Designing a nanobody against a TfoX C-terminal domain

The target is a TfoX C-terminal domain-containing protein from Bacillota, and this sequence may be just one domain of it: MGVLSELPNIGEAVEKQLNQVGITTCEQLKECGSKQAWLKIRLIDSSACIHRLYALEGAIQGIRKNQLPPEIKAELKEFYMLYQPDKILNWLGEPHHGKDKDSD

The binder is a 120-residue nanobody, numbered sequentially along its chain, which starts as: EVQLVESGGGLVQPGGSLRLSCTTSTSISSFNILGWYRQAPGKQRELVASIIGETVTYYADSMKGRFTISRDNARNTVFLEMNNLTTEDTAVYYCNAKRLYTDGSADDYWGQGTQVTVSS

A model of the two together, with the target as the first chain:
């Protein structure tokens, strides 16, 4: 079992969130993928921004998020824009969870 | 021409189980959010469960632990497994699919609904 915080871009706070959504090993994170892992986190943390999505993809690839190829960043940004975090719960018809201006 | 067709509703005794199905006329992978909603007589339509993206599930608080949403991409079908049903679960159940766009808009598609009746 790998410790998620040993991956690039992943600190203790992000590891805790991954654990909260059922991702506890590096293999589980790779199997889930950055996009789906980010969506899971976004549903419990309204402050999860695009940089966390980049961080998760970098962790999966074993590189710093700033080293992601531009075409990968563009693909992740398009995904982020489709699933705009402030609108997901509105589309579901549910109240917002954990909105906090001081997050991040 | 997106069409959603629900099936699997019916009459069931309290404590019973049902599995609802929703078949889409287009590839289920073309939708960003899939879900089940219900409307009991005299009440507003409410979320039951949703799949967001490919794998992320979300359940309304009152449904947790009893209902399971799943999908079968090969059959273009979304399922709702309902267990331990009570008379309060009596409603018309609607399948829903949403296609999202980067400008923040969405297309919203609904089935015609399937009746679930829980009574002795």
């Amino acid at each position: 079992m790998g410790v998620l915080s040993e991956l690039p871009n992943i600190g203790e706070a992000v590891e805790k969130q991954l654990n909260q959504v059922g991702i506890t090993t590096c293999e589980q994170l790779k199997e889930c993928g950055s996009k789906q892992a980010w969506l899971k986190i976004r549903l419990i943390d309204s402050s999860a921004c695009i940089h966390r999505l980049y961080a998760l993809e970098g962790a999966i690839q074993g590189i710093r998020k700033n080293q992601l190829p531009p075409e990968i960043k563009a693909e992740l940004k398009e995904f982020y824009m489709l699933y705009q975090p402030d609108k997901i719960l509105n589309w579901l018809g549910e109240p917002h969870h954990g909105k906090d201006k001081d997050s991040d | 021409e997106v069409q959603l067709v629900e099936s699997g509703g019916g009459l069931v005794q309290p404590g019973g189980s049902l599995r609802l199905s929703c078949t889409t006329s287009t590839s289920i992978s073309s939708f960003n959010i899939l879900g089940w909603y219900r409307q009991a007589p005299g009440k507003q339509r409410e979320l039951v469960a949703s799949i967001i993206g490919e794998t992320v599930t979300y359940y309304a608080d009152s449904m947790k632990g009893r209902f399971t949403i799943s999908r079968d991409n090969a059959r273009n079908t979304v399922f709702l497994e309902m267990n331990n049903l009570t008379t309060e679960d009596t409603a018309v159940y609607y399948c829903n699919a949403k296609r999202l766009y980067t400008d923040g808009s969405a297309d919203d598609y609904w089935g015609q609904g399937t009746q679930v009746t829980v009574s002795s």

The site spans a helical stretch of the target from K35 to L43 and a run of helix and loop from E78 to E94. All structures and outcomes here come from computation, not from experiments. Each round mutates the working design, the best so far, and is compared with it.

We begin with E54D+T55A in CDR2. Both original residues hydrogen-bond to target Q36 through their backbones, and T55 adds another hydrogen bond. With these mutations, the binder is predicted to bind about as strongly. D54 only grazes Q36, while A55 keeps the backbone bond, suggesting that the lost bonds matter little. The starting sequence remains the working design.

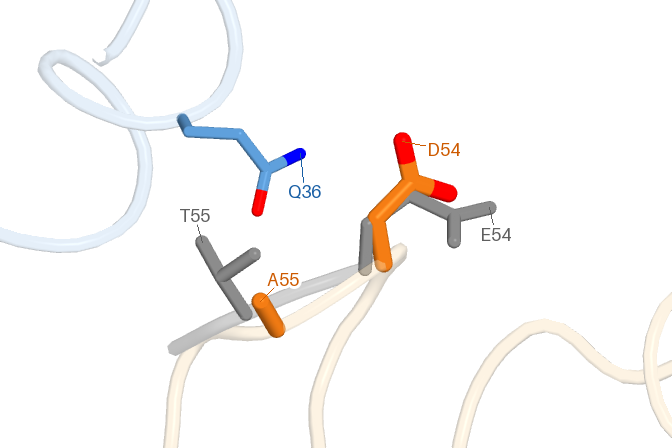
E54D+T55A beside target Q36, with old side chains in gray, new ones in orange and target residues in blue. These views use one predicted model apiece and draw its polar contacts as dashes; only those that persist from model to model count as bonds in the text.

Next is Y58R+Y101S. In CDR2, Y58 lies against target L43, L89, L92 and E94, while Y101 in CDR3 brushes target M81 and L82. Predicted binding is weaker than for the working design. In a different pose, R58 forms a salt bridge with E94 and S101 a backbone hydrogen bond to target Y83. These probably cannot replace a ring resting on leucines, and the pair is dropped.

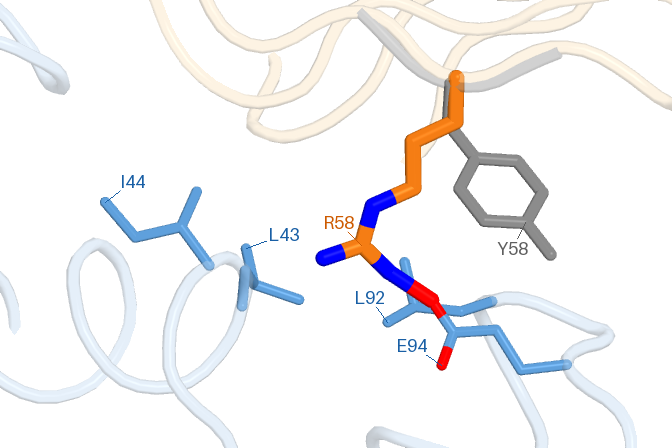
Y58R with target L43, I44, L92 and E94, the old binder overlaid on the new pose.

I33Y+D103Y replaces a CDR1 residue that presses on target W91 and a CDR3 residue that skims target Q84. The model suggests that affinity ends up far lower. It finds no reliable placement for the binder, so contacts cannot explain the result, though a tyrosine may be too bulky beside W91.

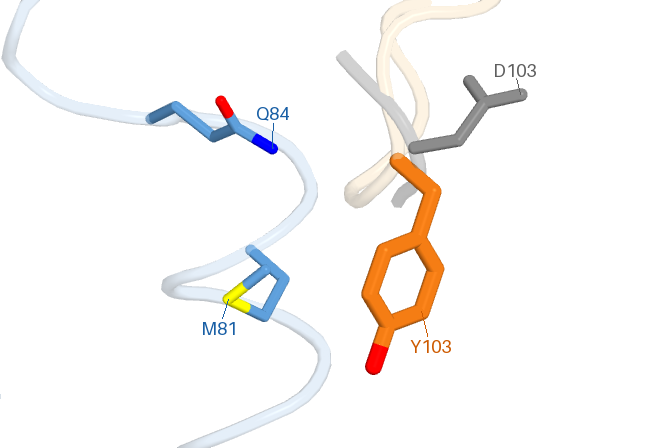
D103Y near target M81 and Q84, overlaid on the earlier pose.

In T55R+T102L, the first threonine hydrogen-bonds to target Q36. The second, in CDR3, rests on target M81 and L82 and makes a backbone hydrogen bond to Q84. The pair is a large predicted loss for binding. The binder shifts, taking R55 to target N19 and Q20 and L102 to target K35, Q36 and F79. Binder N32 loses its hold on target Y83, which the new contacts apparently cannot offset.

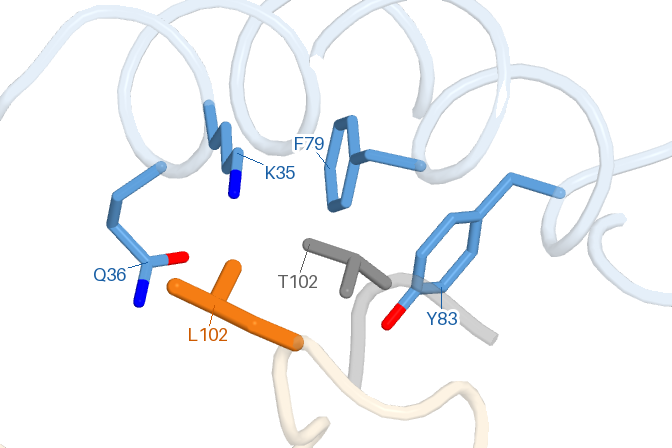
T102L with target K35, Q36, F79 and Y83, the old binder overlaid on the new pose.

V56I+L100S changes two hydrophobic contacts: V56 in CDR2 meets target Q36, L39 and K40, and L100 in CDR3 meets target L82, Y83 and W91. What this does, basically, is reduce predicted binding. I56 trades Q36 for L43, while S100 still touches W91 and hydrogen-bonds to the L82 backbone. Binder residues 32, 54 and 55 lose backbone bonds. Serine likely covers the hydrophobic patch poorly, though isoleucine may share the blame.

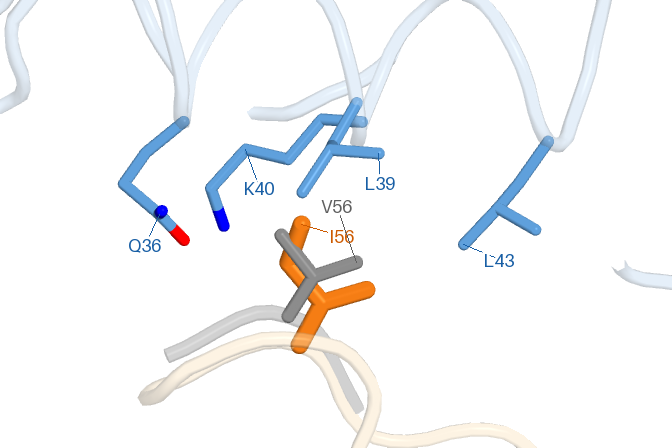
V56I among target Q36, L39, K40 and L43.

V56T+K98V swaps that same valine, along with a CDR3 lysine lying against target W91. Mutated this way, the binder is expected to bind much less strongly. No dependable pose emerges, leaving the cause open. Threonine brings a hydroxyl to a partly greasy spot, and valine lacks lysine's reach.

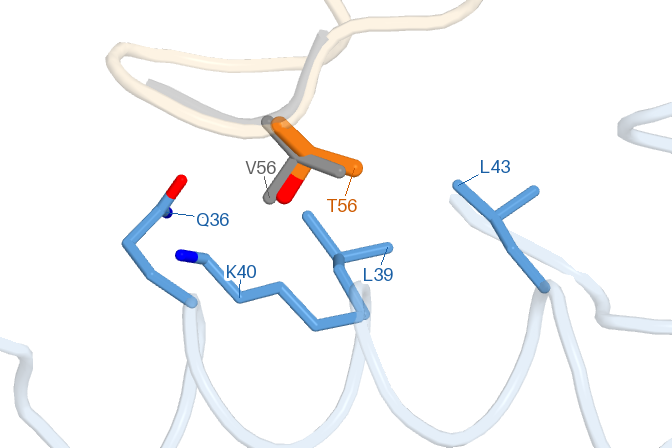
V56T near target Q36, L39, K40 and L43, overlaid on the earlier pose.

Then comes N32H+I52L. In CDR1, N32 touches target Y83 and hydrogen-bonds to it, while I52 in CDR2 contacts target L39, L43 and Y83. Modelled binding strength is higher than for the working design. H32 keeps the packing and backbone bond to Y83, L52 rests on L43, and binder G53 gains a backbone bond to Y83. The loops may settle better around that tyrosine, though neither mutation can be credited alone. This becomes the working design.

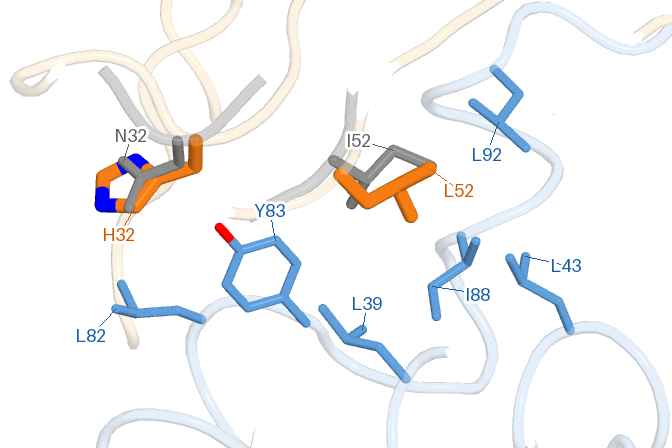
N32H+I52L with target L39, L43, L82, Y83, I88 and L92.

G53K+L100H alters the glycine now bonded to target Y83 and the leucine on target L82, Y83 and W91. The model suggests a steep fall in affinity. It cannot place the binder with confidence, so any reason is tentative: lysine may be unwelcome near target K35, and histidine is more polar than the leucine it replaces.

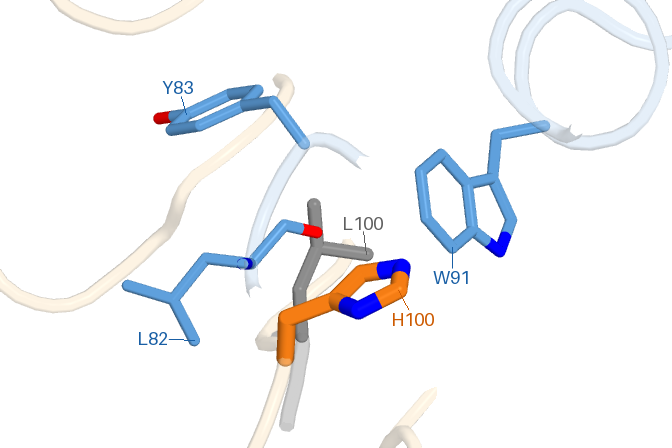
L100H near target L82, Y83 and W91, overlaid on the earlier pose.

H32D+T55S changes the histidine against target Y83 and the threonine bonded to target Q36. This is a major loss for predicted binding, and no pose is convincing. Since position 55 tolerated alanine, suspicion falls on the aspartate, which would put a negative charge against an aromatic ring.

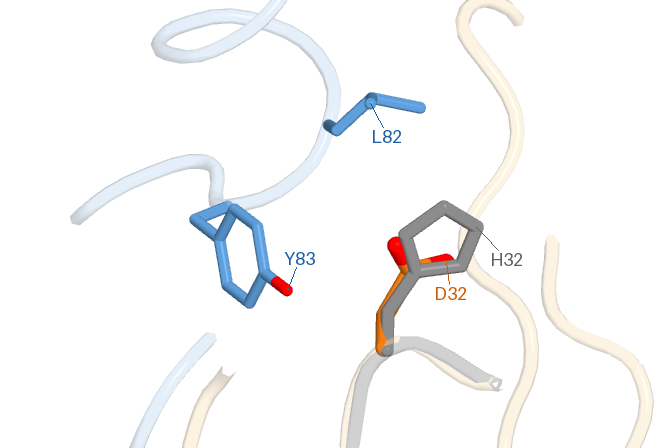
H32D near target L82 and Y83, overlaid on the earlier pose.

G53Y+T55S pairs the same substitution beside target Q36 with one at the glycine, whose only contact is its backbone bond to target Y83. In essence, this boosts predicted binding. Y53 keeps that bond and nestles against target K35, Q36, L39, F79 and Y83. S55 retains the bonds to Q36, although binder E54 loses its own. The likeliest explanation is that the ring fills empty space between the two stretches of the site. Both mutations enter the working design.

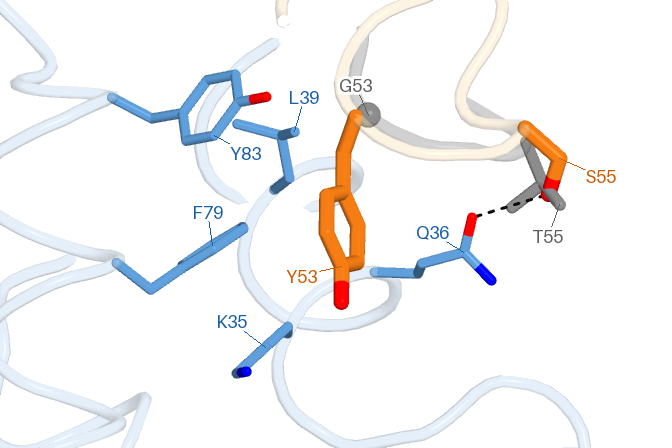
G53Y+T55S with target K35, Q36, L39, F79 and Y83.

Y53D+Y58V replaces that new tyrosine and the one lying on target L43, L92 and E94. With both changed, the binder is predicted to bind less strongly. D53 hydrogen-bonds to target Q36 and keeps F79 and the backbone bond, but stops packing against K35, L39 and Y83. V58 no longer reaches E94. The smaller side chains probably cover too little surface.

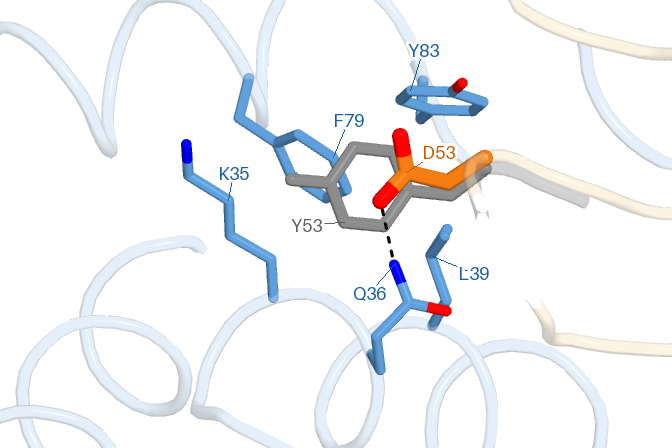
Y53D among target K35, Q36, L39, F79 and Y83.

Y53W+V56I enlarges two neighbors that both touch target Q36 and L39. Computed binding strength is far below that of the working design. W53 keeps most of the tyrosine's partners but loses L39, I56 keeps the valine's, and binder S55 loses its backbone bond to Q36. Crowding is plausible, but such modest contact changes do not explain so large a drop.

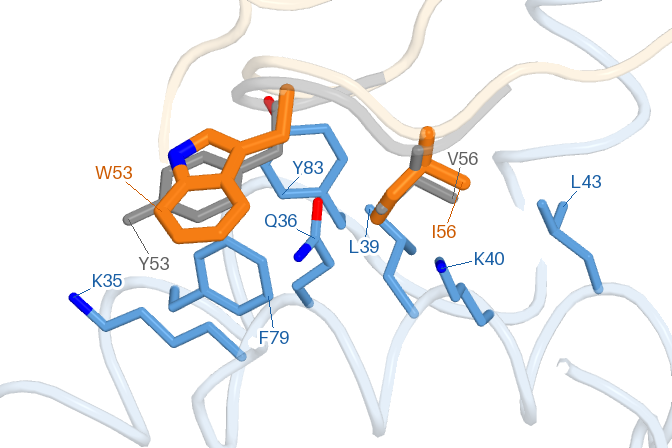
Y53W+V56I with target K35, Q36, L39, K40, L43, F79 and Y83.

Y53R+Y101N exchanges the tyrosine between target L39 and F79 and the one that grazes target M81 and L82. The model suggests that affinity is lower than before. N101 remains peripheral. R53 hydrogen-bonds to target Q36 but gives up F79 and Y83, and its positive charge sits close to target K35. Repulsion and lost aromatic packing are the likely costs.

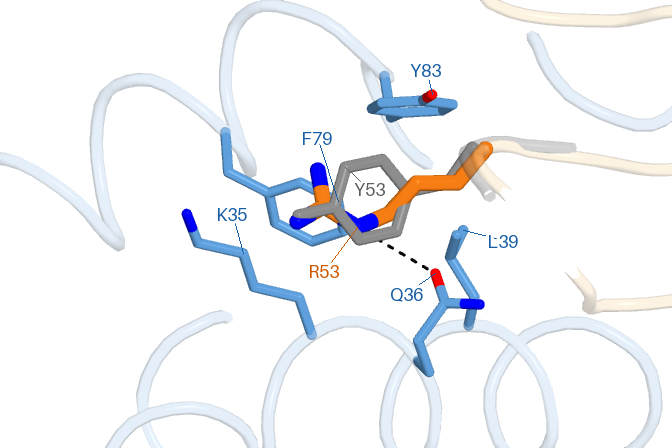
Y53R among target K35, Q36, L39, F79 and Y83.

K98P+L100A changes two CDR3 residues on target W91. K98 by now also hydrogen-bonds to its backbone, and L100 additionally covers target L82 and Y83. The pair is a heavy predicted loss, with no trustworthy pose to inspect. Proline may distort the loop, and alanine would leave much of the patch bare.

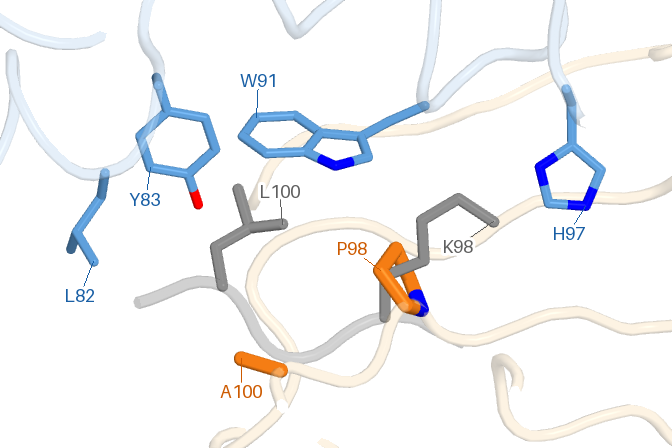
K98P+L100A near target L82, Y83, W91 and H97, overlaid on the earlier pose.

Y53G+T102R removes the ring between target L39 and F79 and replaces the threonine on target M81 and L82. Put simply, this sharply reduces modelled binding. G53 hardly reaches L39 or Y83, while R102 gains a salt bridge to target E78 and a backbone bond to Q84. That supports the importance of the ring, although arginine could contribute to the loss.

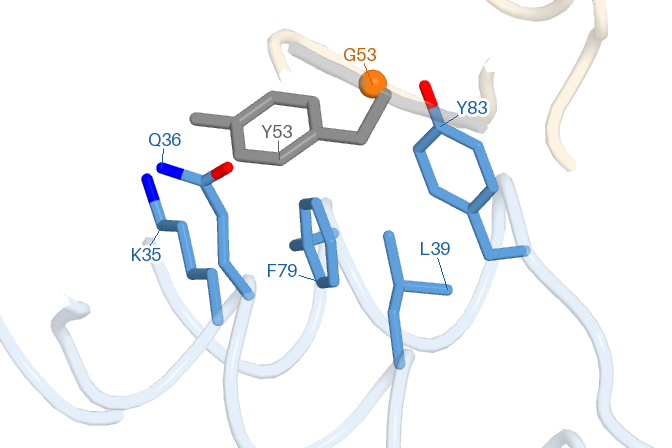
Y53G with target K35, Q36, L39, F79 and Y83.

Y101S+T102K changes both CDR3 residues beside target M81 and L82, where Y101 makes only glancing contact and T102 packs. This binder is expected to bind about as strongly as the working design. S101 stays marginal, and K102 touches M81, makes a backbone bond to target Q84 and forms a salt bridge with target E78. Exposure to water may limit what that bridge is worth. The working design is unchanged.

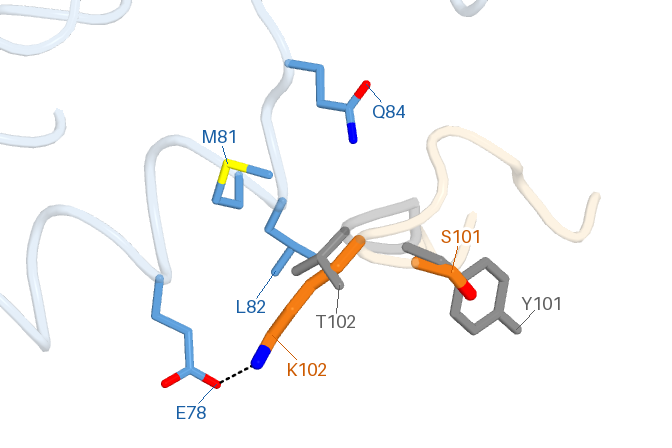
Y101S+T102K with target E78, M81, L82 and Q84.

L52G+S55T alters the leucine, which now rests on target L39, and the serine bonded to target Q36. Predicted binding strength is much lower. The pose moves, neither new residue holds a lasting contact, and binder Y37 and Y53 lose their bonds to target L92 and Y83. Threonine served at 55 earlier, so losing the leucine's support is the likelier cause.

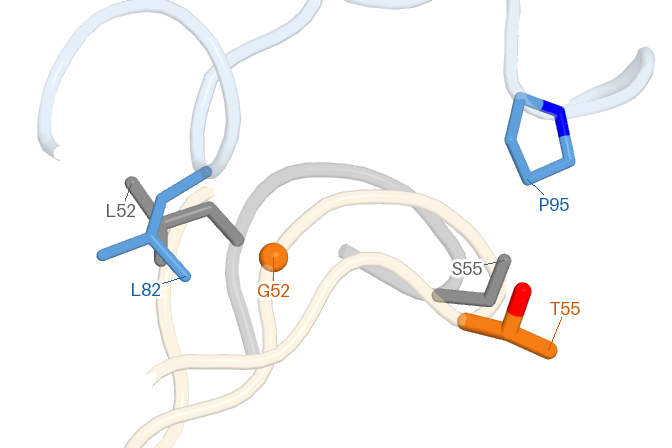
L52G+S55T with target L82 and P95, the old binder overlaid on the new pose.

L52A+G104W changes the same leucine and a CDR3 glycine that skims target Q84, K87 and W91. The model suggests that this lowers affinity. W104 packs against target M81 and Q84 and hydrogen-bonds to M81 and K87. A52, however, touches target L92 instead of L39, binder Y37 loses L92, and binder Y58 loses target L43. The added contacts at the edge seem not to repay a disturbed center.

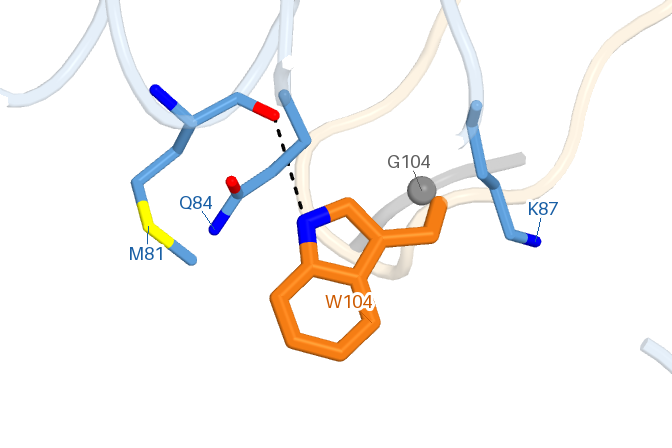
G104W beside target M81, Q84 and K87.

S55L+V56A replaces the serine bonded to target Q36 and the valine on target Q36, L39 and K40. This is a predicted loss for binding. Both new residues make backbone bonds to Q36, but A56 packs only against L39, and binder A106 leaves target W91. Given that position 55 tolerated losing its hydroxyl before, the smaller residue at 56 or the bulk of leucine may be responsible.

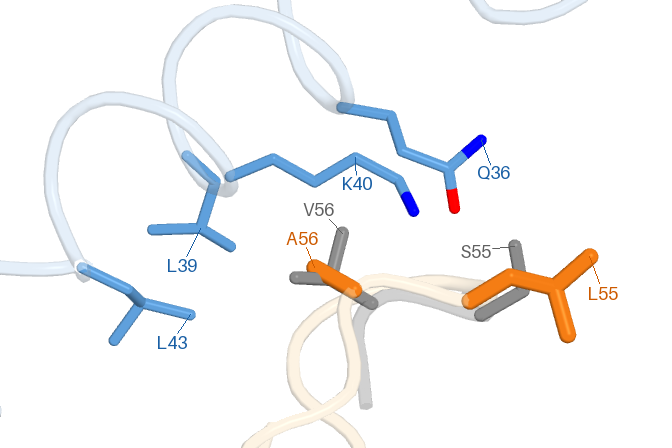
S55L+V56A with target Q36, L39, K40 and L43.

The best design overall carries N32H+I52L+G53Y+T55S. It is predicted to bind far more strongly than the start, with a confidently modelled interface: EVQLVESGGGLVQPGGSLRLSCTTSTSISSFHILGWYRQAPGKQRELVASILYESVTYYADSMKGRFTISRDNARNTVFLEMNNLTTEDTAVYYCNAKRLYTDGSADDYWGQGTQVTVSS

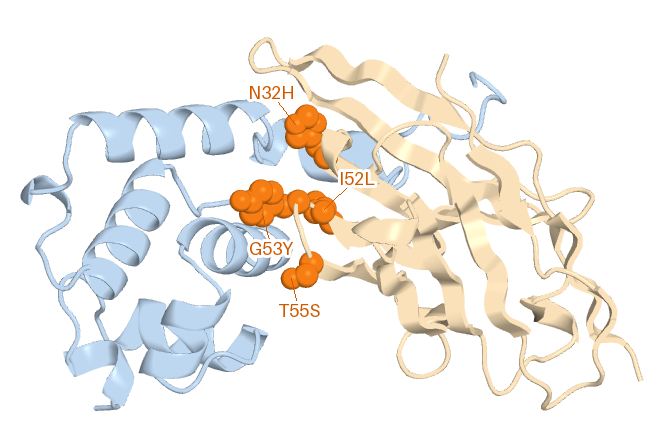
The final complex, with the target in pale blue, the binder in pale orange and side chains that differ from the start as orange spheres.

For this target, the predictions favor well-fitted hydrophobic and aromatic contacts, supported by backbone hydrogen bonds to its Y83 and Q36. In CDR2, that means tyrosine at 53 between target L39 and F79, leucine at 52, a small residue such as serine at 55, valine at 56 and tyrosine at 58 over target L43 and L92. Binder H32 suits target Y83, while binder I33, K98, L100 and A106 gather around target W91. Framework Y37 and L47 meet target L92 and E94.

Binder positions 54, 101 and 102 appear to allow some variation, although a salt bridge to target E78 brings no predicted gain. Because mutations came in pairs, individual effects remain inferences. Still, the predictions argue against shrinking 52, 56, 58 or 100, placing charge at 32 or 53, enlarging 53 and 56 together, and trading central packing for contacts at the rim.